The target is a bacterial arsenate reductase family protein: MKLKMYGYPKCSTCRNALKWLQSKGHEVTTVNVFEEPPSEEELTDLLSKSGLELKKFFNTSGEVYKEMNLKDKLGQMSVEEQIRLLASNGRLIKRPVVTDGSRVTVGFKEELYKQVWE

The starting design is a minibinder of 87 residues: SQQQEQESRAQLRLIRQRITLLKIMIKKQSYVEYIEVAIRFTELQLRIGERITVPEHRAEYERLRDEFLRVKRRAERLVRRLRRQQQ

Here is the predicted structure of the unmutated complex.
Amino acid sequence: MKLKMYGYPKCSTCRNALKWLQSKGHEVTTVNVFEEPPSEEELTDLLSKSGLELKKFFNTSGEVYKEMNLKDKLGQMSVEEQIRLLASNGRLIKRPVVTDGSRVTVGFKEELYKQVWE
Amino acid sequence: SQQQEQESRAQLRLIRQRITLLKIMIKKQSYVEYIEVAIRFTELQLRIGERITVPEHRAEYERLRDEFLRVKRRAERLVRRLRRQQQ
Repeated sequence: MKLKMYGYPKCSTCRNALKWLQSKGHEVTTVNVFEEPPSEEELTDLLSKSGLELKKFFNTSGEVYKEMNLKDKLGQMSVEEQIRLLASNGRLIKRPVVTDGSRVTVGFKEELYKQVWE
Repeated sequence: SQQQEQESRAQLRLIRQRITLLKIMIKKQSYVEYIEVAIRFTELQLRIGERITVPEHRAEYERLRDEFLRVKRRAERLVRRLRRQQQ
């Protein structure tokens, strides 16, 4: 199956997810979110397809998230403002995001991947 | 039960989010495919929410369903206009 993975080459979680997906015979195209962050429109589409609440798309353990005090600020932001924020700095995006154009997963958990991608 | 209340509350948050995303797509005149997918997934989420029985949550579900129907009509008019422009 042809998959797209939004991630970062040195991210160990992304590497583990990539190895798992390739071991199942998937063809995976990777996007470096630090260099080419997805647009607001693309993020809106990913979020819509994911079935996840928007907060799940934020890298809450990341440096930028913590430095910006987003734990305290996200509740004051509209959905549109949060999407714009994710598009403005790829370091804020939870990694990896994987899609086949219809389904979307965020983060890597082998049990989830077995349900969605196997 | 407490688990049922948490689950139905989460379903309502997701329904609200999906309606908001659809409004954003309409406002920005997103690609027709994105809008059509968003309509379909909102309909699916609403079908899941039909099982909500907690009275307070059920009332909110019905309000969201009615709001979605209004937003859906707007989205469908936009999709028809955009498709005519492609032909």

The site centres on the target helix running from Glu40 to Lys49, the loop after it (Gly51 to Glu53), Leu54, and a second helical stretch bearing Val79 and Glu80. It mixes acidic side chains with an uncharged patch around Thr44, Leu47 and Ser48. The binder's first helix makes most of the contacts, through residues from Arg13 to Lys27, while its second helix adds Tyr34, Val37 and Phe41.

None of these binders has been made or assayed, so all structures and outcomes are computed. Each variant is compared with the template, the best design so far, which at first is the starting design.

## Variant 1: Tyr31Ser

Tyr31Ser is predicted to weaken binding greatly. Tyr31 lies in the loop between the binder's first and second helices and only grazes the target's Glu41, yet with serine there the binder has no reliable placement on the target. So slight a contact does not explain so large a loss. The starting design remains the template.

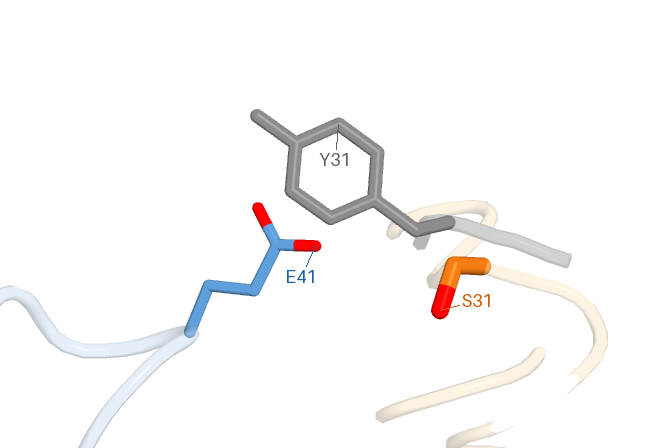
Tyr31Ser beside the target's Glu41, with the old side chain in gray, the new one in orange and the target residue in blue. Throughout, dashed lines are the polar contacts of just the one model drawn; only those that persist from model to model count as bonds in the text.

## Variant 2: Arg18Asn

Arg18Asn ranks far better and becomes the template. From the binder's first helix, both arginine and asparagine form a hydrogen bond to the backbone of the target's Ser48, and the binder's Leu14 now also rests against the target's Gly51. Asparagine is short and neutral, so it may supply the same bond while letting the helix settle closer than a long, charged arginine allows.

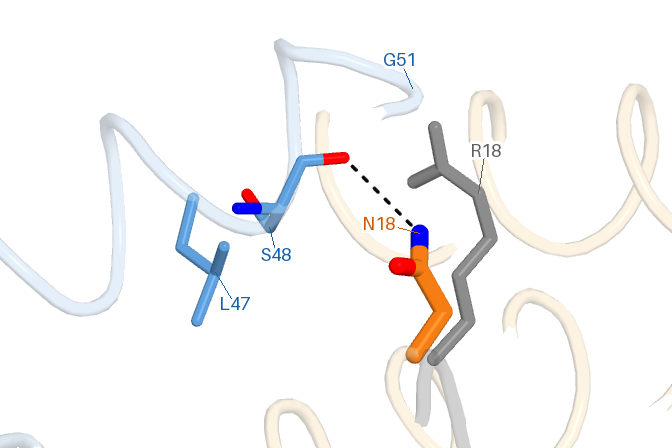
Arg18Asn with the target's Leu47, Ser48 and Gly51.

## Variant 3: Phe41Asn

Phe41Asn leaves predicted binding about the same. On the binder's second helix, phenylalanine leans on the target's Lys49, whereas asparagine sits against the target's Ser48 and hydrogen-bonds to its backbone and side chain. Elsewhere, the binder's Asn18 loses its bond to Ser48, and its Leu14 and Ser30 lose touch with the target's Gly51 and Glu41, respectively. Gains and losses appear to cancel, and Phe41 stays.

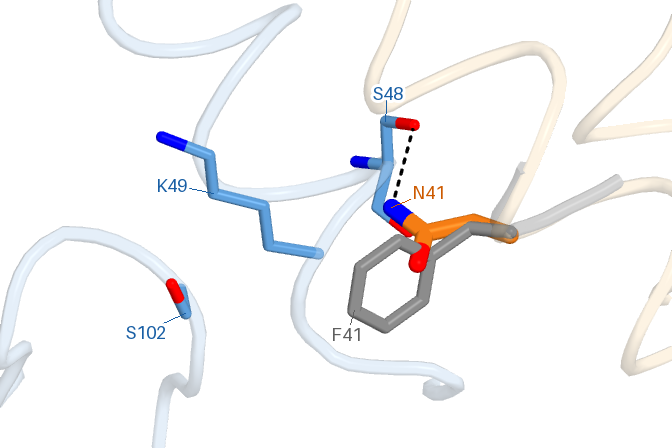
Phe41Asn near the target's Ser48, Lys49 and Ser102.

## Variant 4: Ile24His

Ile24His underperforms the template in silico by a wide margin. Ile24, on the binder's first helix, lies against the target's Glu80, and the histidine variant finds no dependable binding position. Glutamate has a nonpolar stem beneath its charged tip, which probably suits a branched hydrocarbon better than a flat, polar ring. The template keeps Ile24.

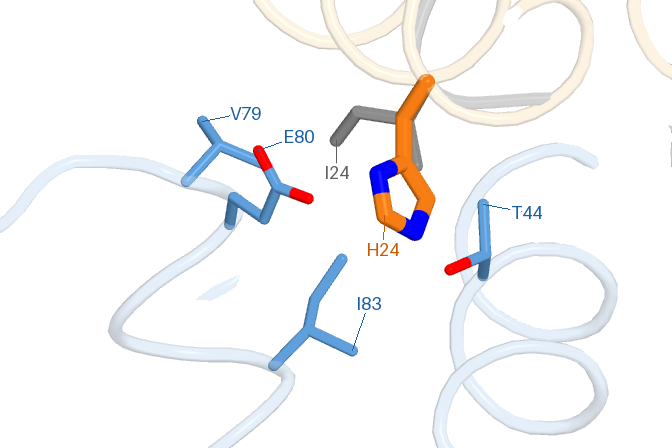
Ile24His, laid onto the template's pose, with the target's Thr44, Val79, Glu80 and Ile83.

## Variant 5: Tyr31Ser

Tyr31Ser, this time on the template carrying Asn18, is predicted to improve binding and is carried forward. Here the binder's Tyr31 presses against the target's Glu41 and also hydrogen-bonds to it through its own backbone. Serine gives up the packing but keeps the bond, which suggests that the ring is dispensable in this setting.

The same substitution ranks far worse in variant 1, and the two backgrounds differ only at binder position 18. The contacts do not reveal how the positions are coupled, but the comparison shows that a substitution's predicted effect can reverse after a single change elsewhere.

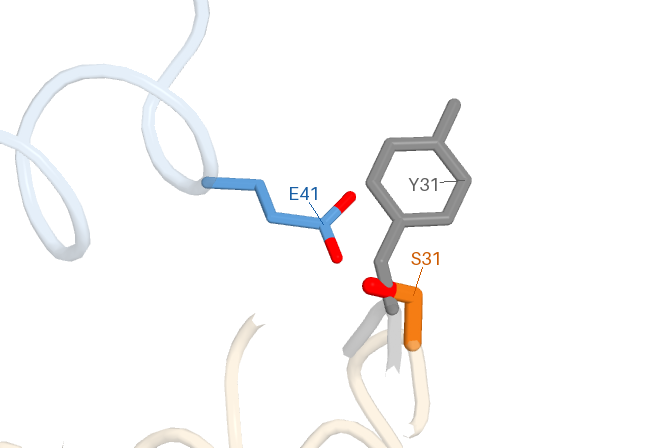
Tyr31Ser next to the target's Glu41.

## Variant 6: Lys27Arg

With Lys27Arg, the ranking is essentially unchanged. Either side chain reaches from the binder's first helix to form a salt bridge with the target's Glu80. Arginine spreads the same positive charge over a broader group, which seems to add nothing here, so Lys27 is retained.

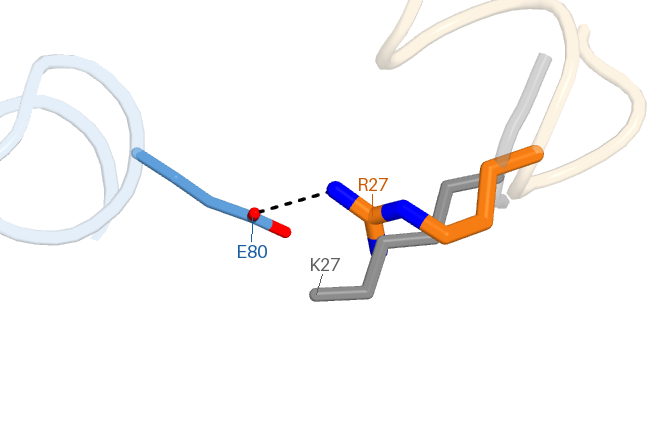
Lys27Arg and the target's Glu80.

## Variant 7: Gln17Val

Gln17Val is predicted to impair binding severely and is set aside. Gln17, on the binder's first helix, nestles against the target's Leu47 and Glu53 and hydrogen-bonds to the target backbone at Leu52 and Leu54. With valine, no convincing complex emerges. A glutamine amide can both donate and accept hydrogen bonds, while valine's shorter side chain can do neither, a likely reason for the loss.

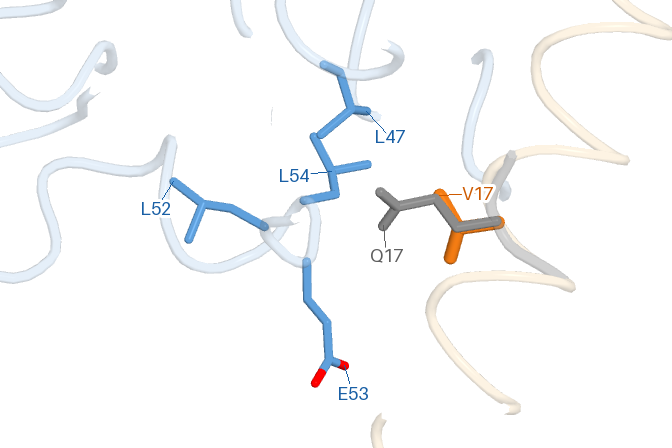
Gln17Val, laid onto the template's pose, with the target's Leu47, Leu52, Glu53 and Leu54.

## Variant 8: Ile24Ala

Ile24Ala ranks far worse, and isoleucine stays. In the current template, the binder's Ile24 touches both Val79 and Glu80 of the target, and trimming it to a methyl group leaves the binder's placement uncertain. Alanine is nonpolar and favors helices, so those qualities alone seem insufficient. Taken with Ile24His, this suggests that the position needs nonpolar bulk of a suitable shape.

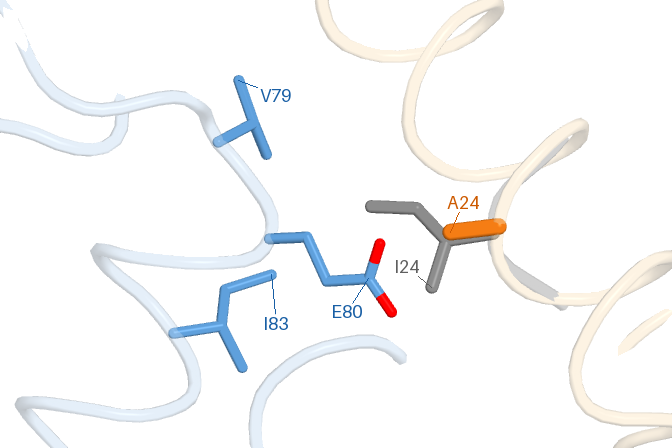
Ile24Ala, superimposed on the template's pose, with the target's Val79, Glu80 and Ile83.

## Variant 9: Gln17Arg

Gln17Arg is predicted to weaken binding sharply and is not kept. Arginine might seem a good partner for the target's Glu53, but the variant has no well-defined bound arrangement. Its side chain is longer than glutamine's and only donates hydrogen bonds, so it probably cannot reproduce the fit to the target backbone at Leu52 and Leu54. Both replacements of the binder's Gln17 point to a need for the amide at that reach.

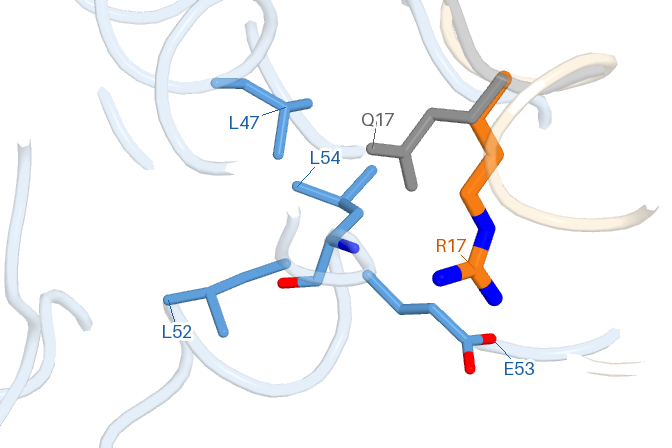
Gln17Arg, superimposed on the template's pose, with the target's Leu47, Leu52, Glu53 and Leu54.

## Variant 10: Leu21Met

In silico, Leu21Met underperforms badly, so Leu21 remains. From the binder's first helix, both side chains cover the target's Thr44, Leu47 and Ser48, but with methionine the binder's Asn18 loses its hydrogen bond to the Ser48 backbone. The longer, more flexible side chain may shift the helix. Variant 3 loses that bond without penalty, perhaps because its Asn41 provides a replacement, whereas none appears here.

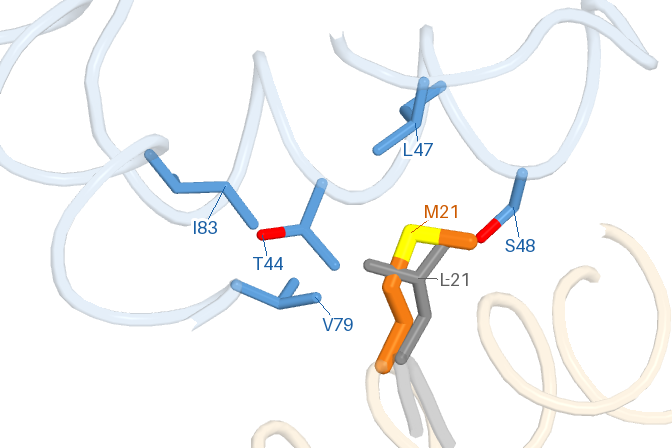
Leu21Met among the target's Thr44, Leu47, Ser48, Val79 and Ile83.

## Variant 11: Phe41His

Phe41His ranks level with the template and is not adopted. The binder's Phe41 now lies across the target's Ser48, Lys49 and Ser102, and histidine preserves the contacts with Ser48 and Lys49. This polar surface seems to accept either ring, with little depending on the contact at Ser102.

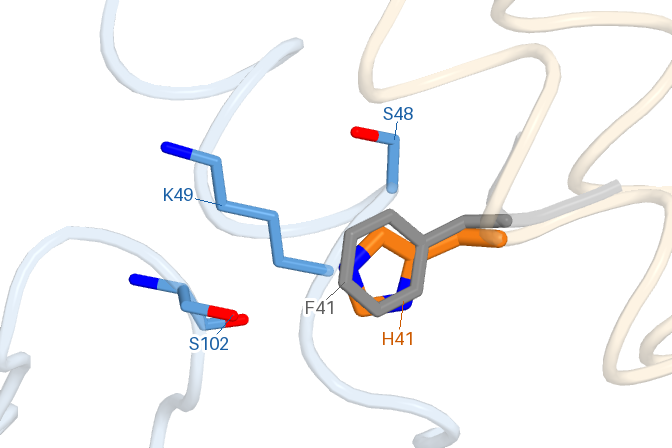
Phe41His beside the target's Ser48, Lys49 and Ser102.

## Variant 12: Arg13Asp

Arg13Asp is predicted to impair binding. On the binder's first helix, Arg13 lies along the target's Glu53 and forms a salt bridge with it. Aspartate removes these interactions and puts a negative charge near the glutamate. Exchanging attraction for repulsion is the likely cause, and the template keeps Arg13.

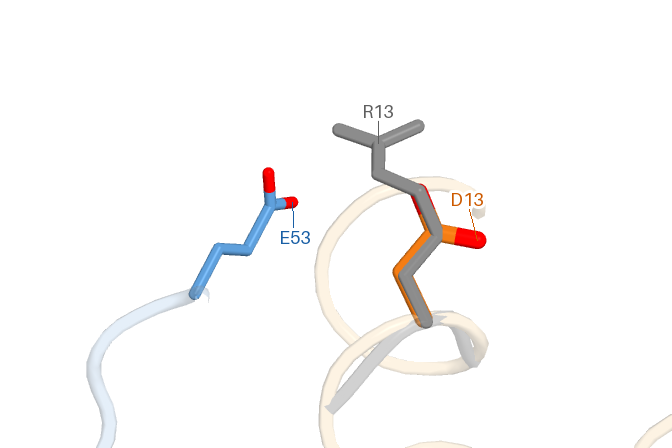
Arg13Asp and the target's Glu53.

## Variant 13: Gln45Tyr

Gln45Tyr makes little difference to predicted binding. Gln45, on the binder's second helix, only brushes the target's Gly51. Tyrosine rests on that glycine and hydrogen-bonds to the target backbone at Ser48 and Gly51, and the binder's Gln17 gains packing against the target's Leu54. However, the binder's Leu14 parts from the target's Leu52 and Glu53, and its Asn18 loses the Ser48 bond. The new contacts apparently only make up for the displaced ones, so Gln45 stays.

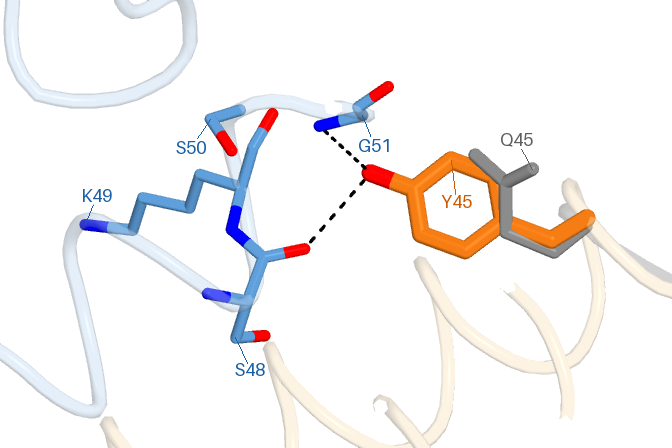
Gln45Tyr with the target's Ser48, Lys49, Ser50 and Gly51.

## Variant 14: Leu21Ile

Leu21Ile performs on a par with the template in silico, and leucine is retained. Isoleucine meets the same target residues, Thr44, Leu47 and Ser48, and the only loss is the contact between the binder's Ser30 and the target's Glu41. Unlike methionine, it leaves the binder's Asn18 hydrogen bond intact, suggesting that this patch prefers a compact, branched hydrocarbon.

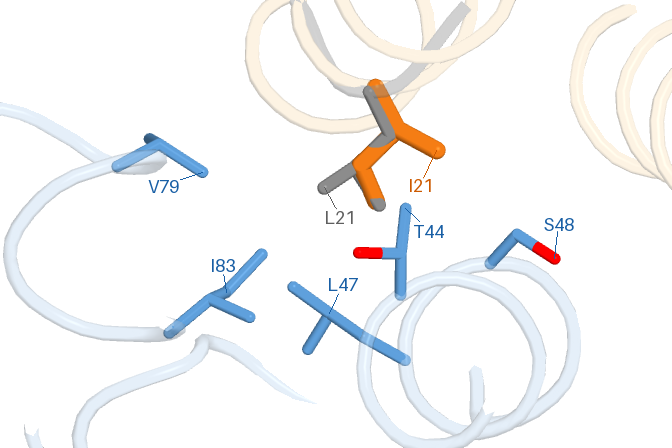
Leu21Ile among the target's Thr44, Leu47, Ser48, Val79 and Ile83.

## Variant 15: Val37Ser

Val37Ser is predicted to strengthen binding and joins the template. Val37, on the binder's second helix, sits against the target's Lys49. Serine only skims the target's Asp45 and Lys49, while the binder's Met25 gains a contact with Asp45. A small hydroxyl-bearing side chain may suit these charged neighbors better than valine does, and may leave room for Met25 to approach.

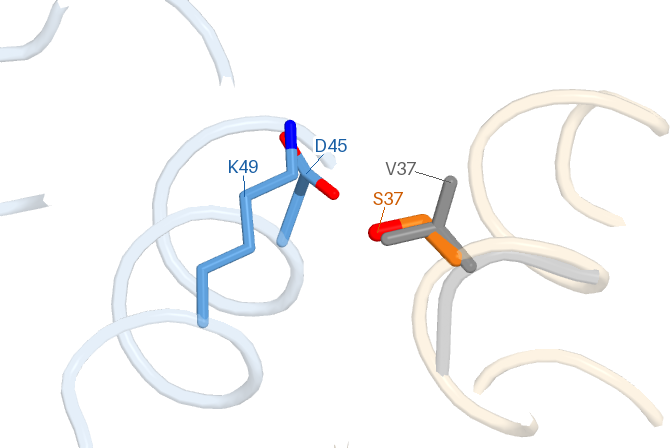
Val37Ser near the target's Asp45 and Lys49.

## Variant 16: Lys27Asn

Lys27Asn ranks about the same, leaving the template as it is. The binder's Lys27 forms a salt bridge with the target's Glu80, while asparagine makes no lasting contact with the target. Together with Lys27Arg, this suggests that the bridge contributes little, as is common for charge pairs exposed to water.

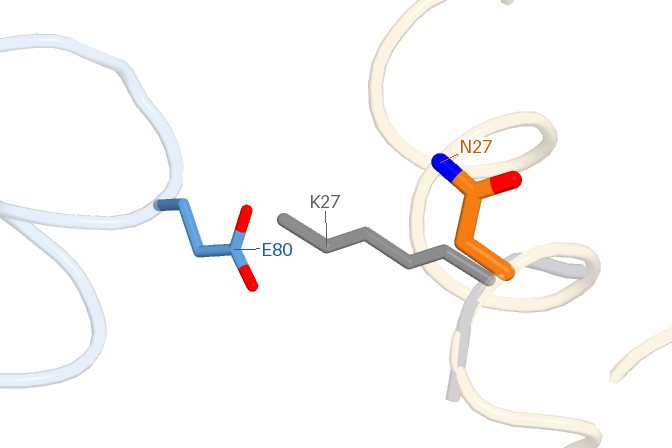
Lys27Asn and the target's Glu80.

## The final design and what the target wants

The best design overall is variant 15, which carries Arg18Asn + Tyr31Ser + Val37Ser and ranks far better than the start, with a well-defined predicted interface.

Its sequence is: SQQQEQESRAQLRLIRQNITLLKIMIKKQSSVEYIESAIRFTELQLRIGERITVPEHRAEYERLRDEFLRVKRRAERLVRRLRRQQQ

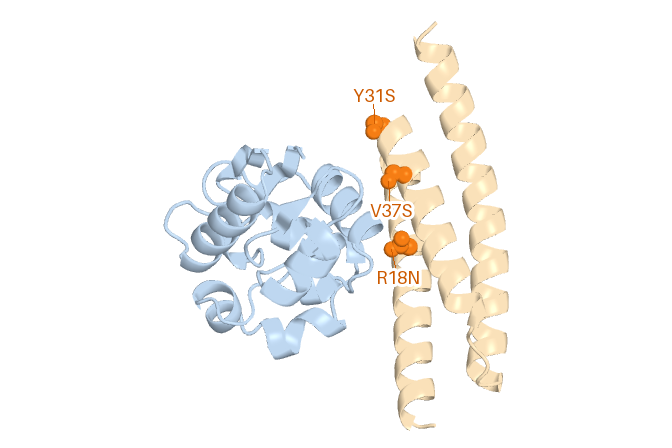
The whole final complex, with the target in pale blue, the binder in pale orange and the side chains from Arg18Asn + Tyr31Ser + Val37Ser as orange spheres.

The predictions favor an interface carried by the binder's first helix. Position 17 calls for glutamine, which bonds to the target backbone at Leu52 and Leu54, and position 18 does far better with asparagine than arginine at the target's Ser48. Binder position 21 takes leucine or isoleucine over the target's Thr44, Leu47 and Ser48, and position 24 favors isoleucine beside the target's Glu80. At position 13, arginine complements the target's Glu53.

Around this core, the predictions favor serine at binder position 37, and at position 31 once Asn18 is present. Positions 27, 41 and 45 tolerate the replacements tried. The binder's Leu14, Thr20, Met25 and Tyr34 also touch the target, and its Lys28 forms salt bridges with the target's Glu40 and Glu80, but no variant tests their importance.

The changes to avoid in the binder, by these predictions, are valine or arginine at 17, methionine at 21, alanine or histidine at 24, and a negative charge at 13. Added hydrogen bonds from the second helix are expected to bring little when they displace contacts that the first helix already makes.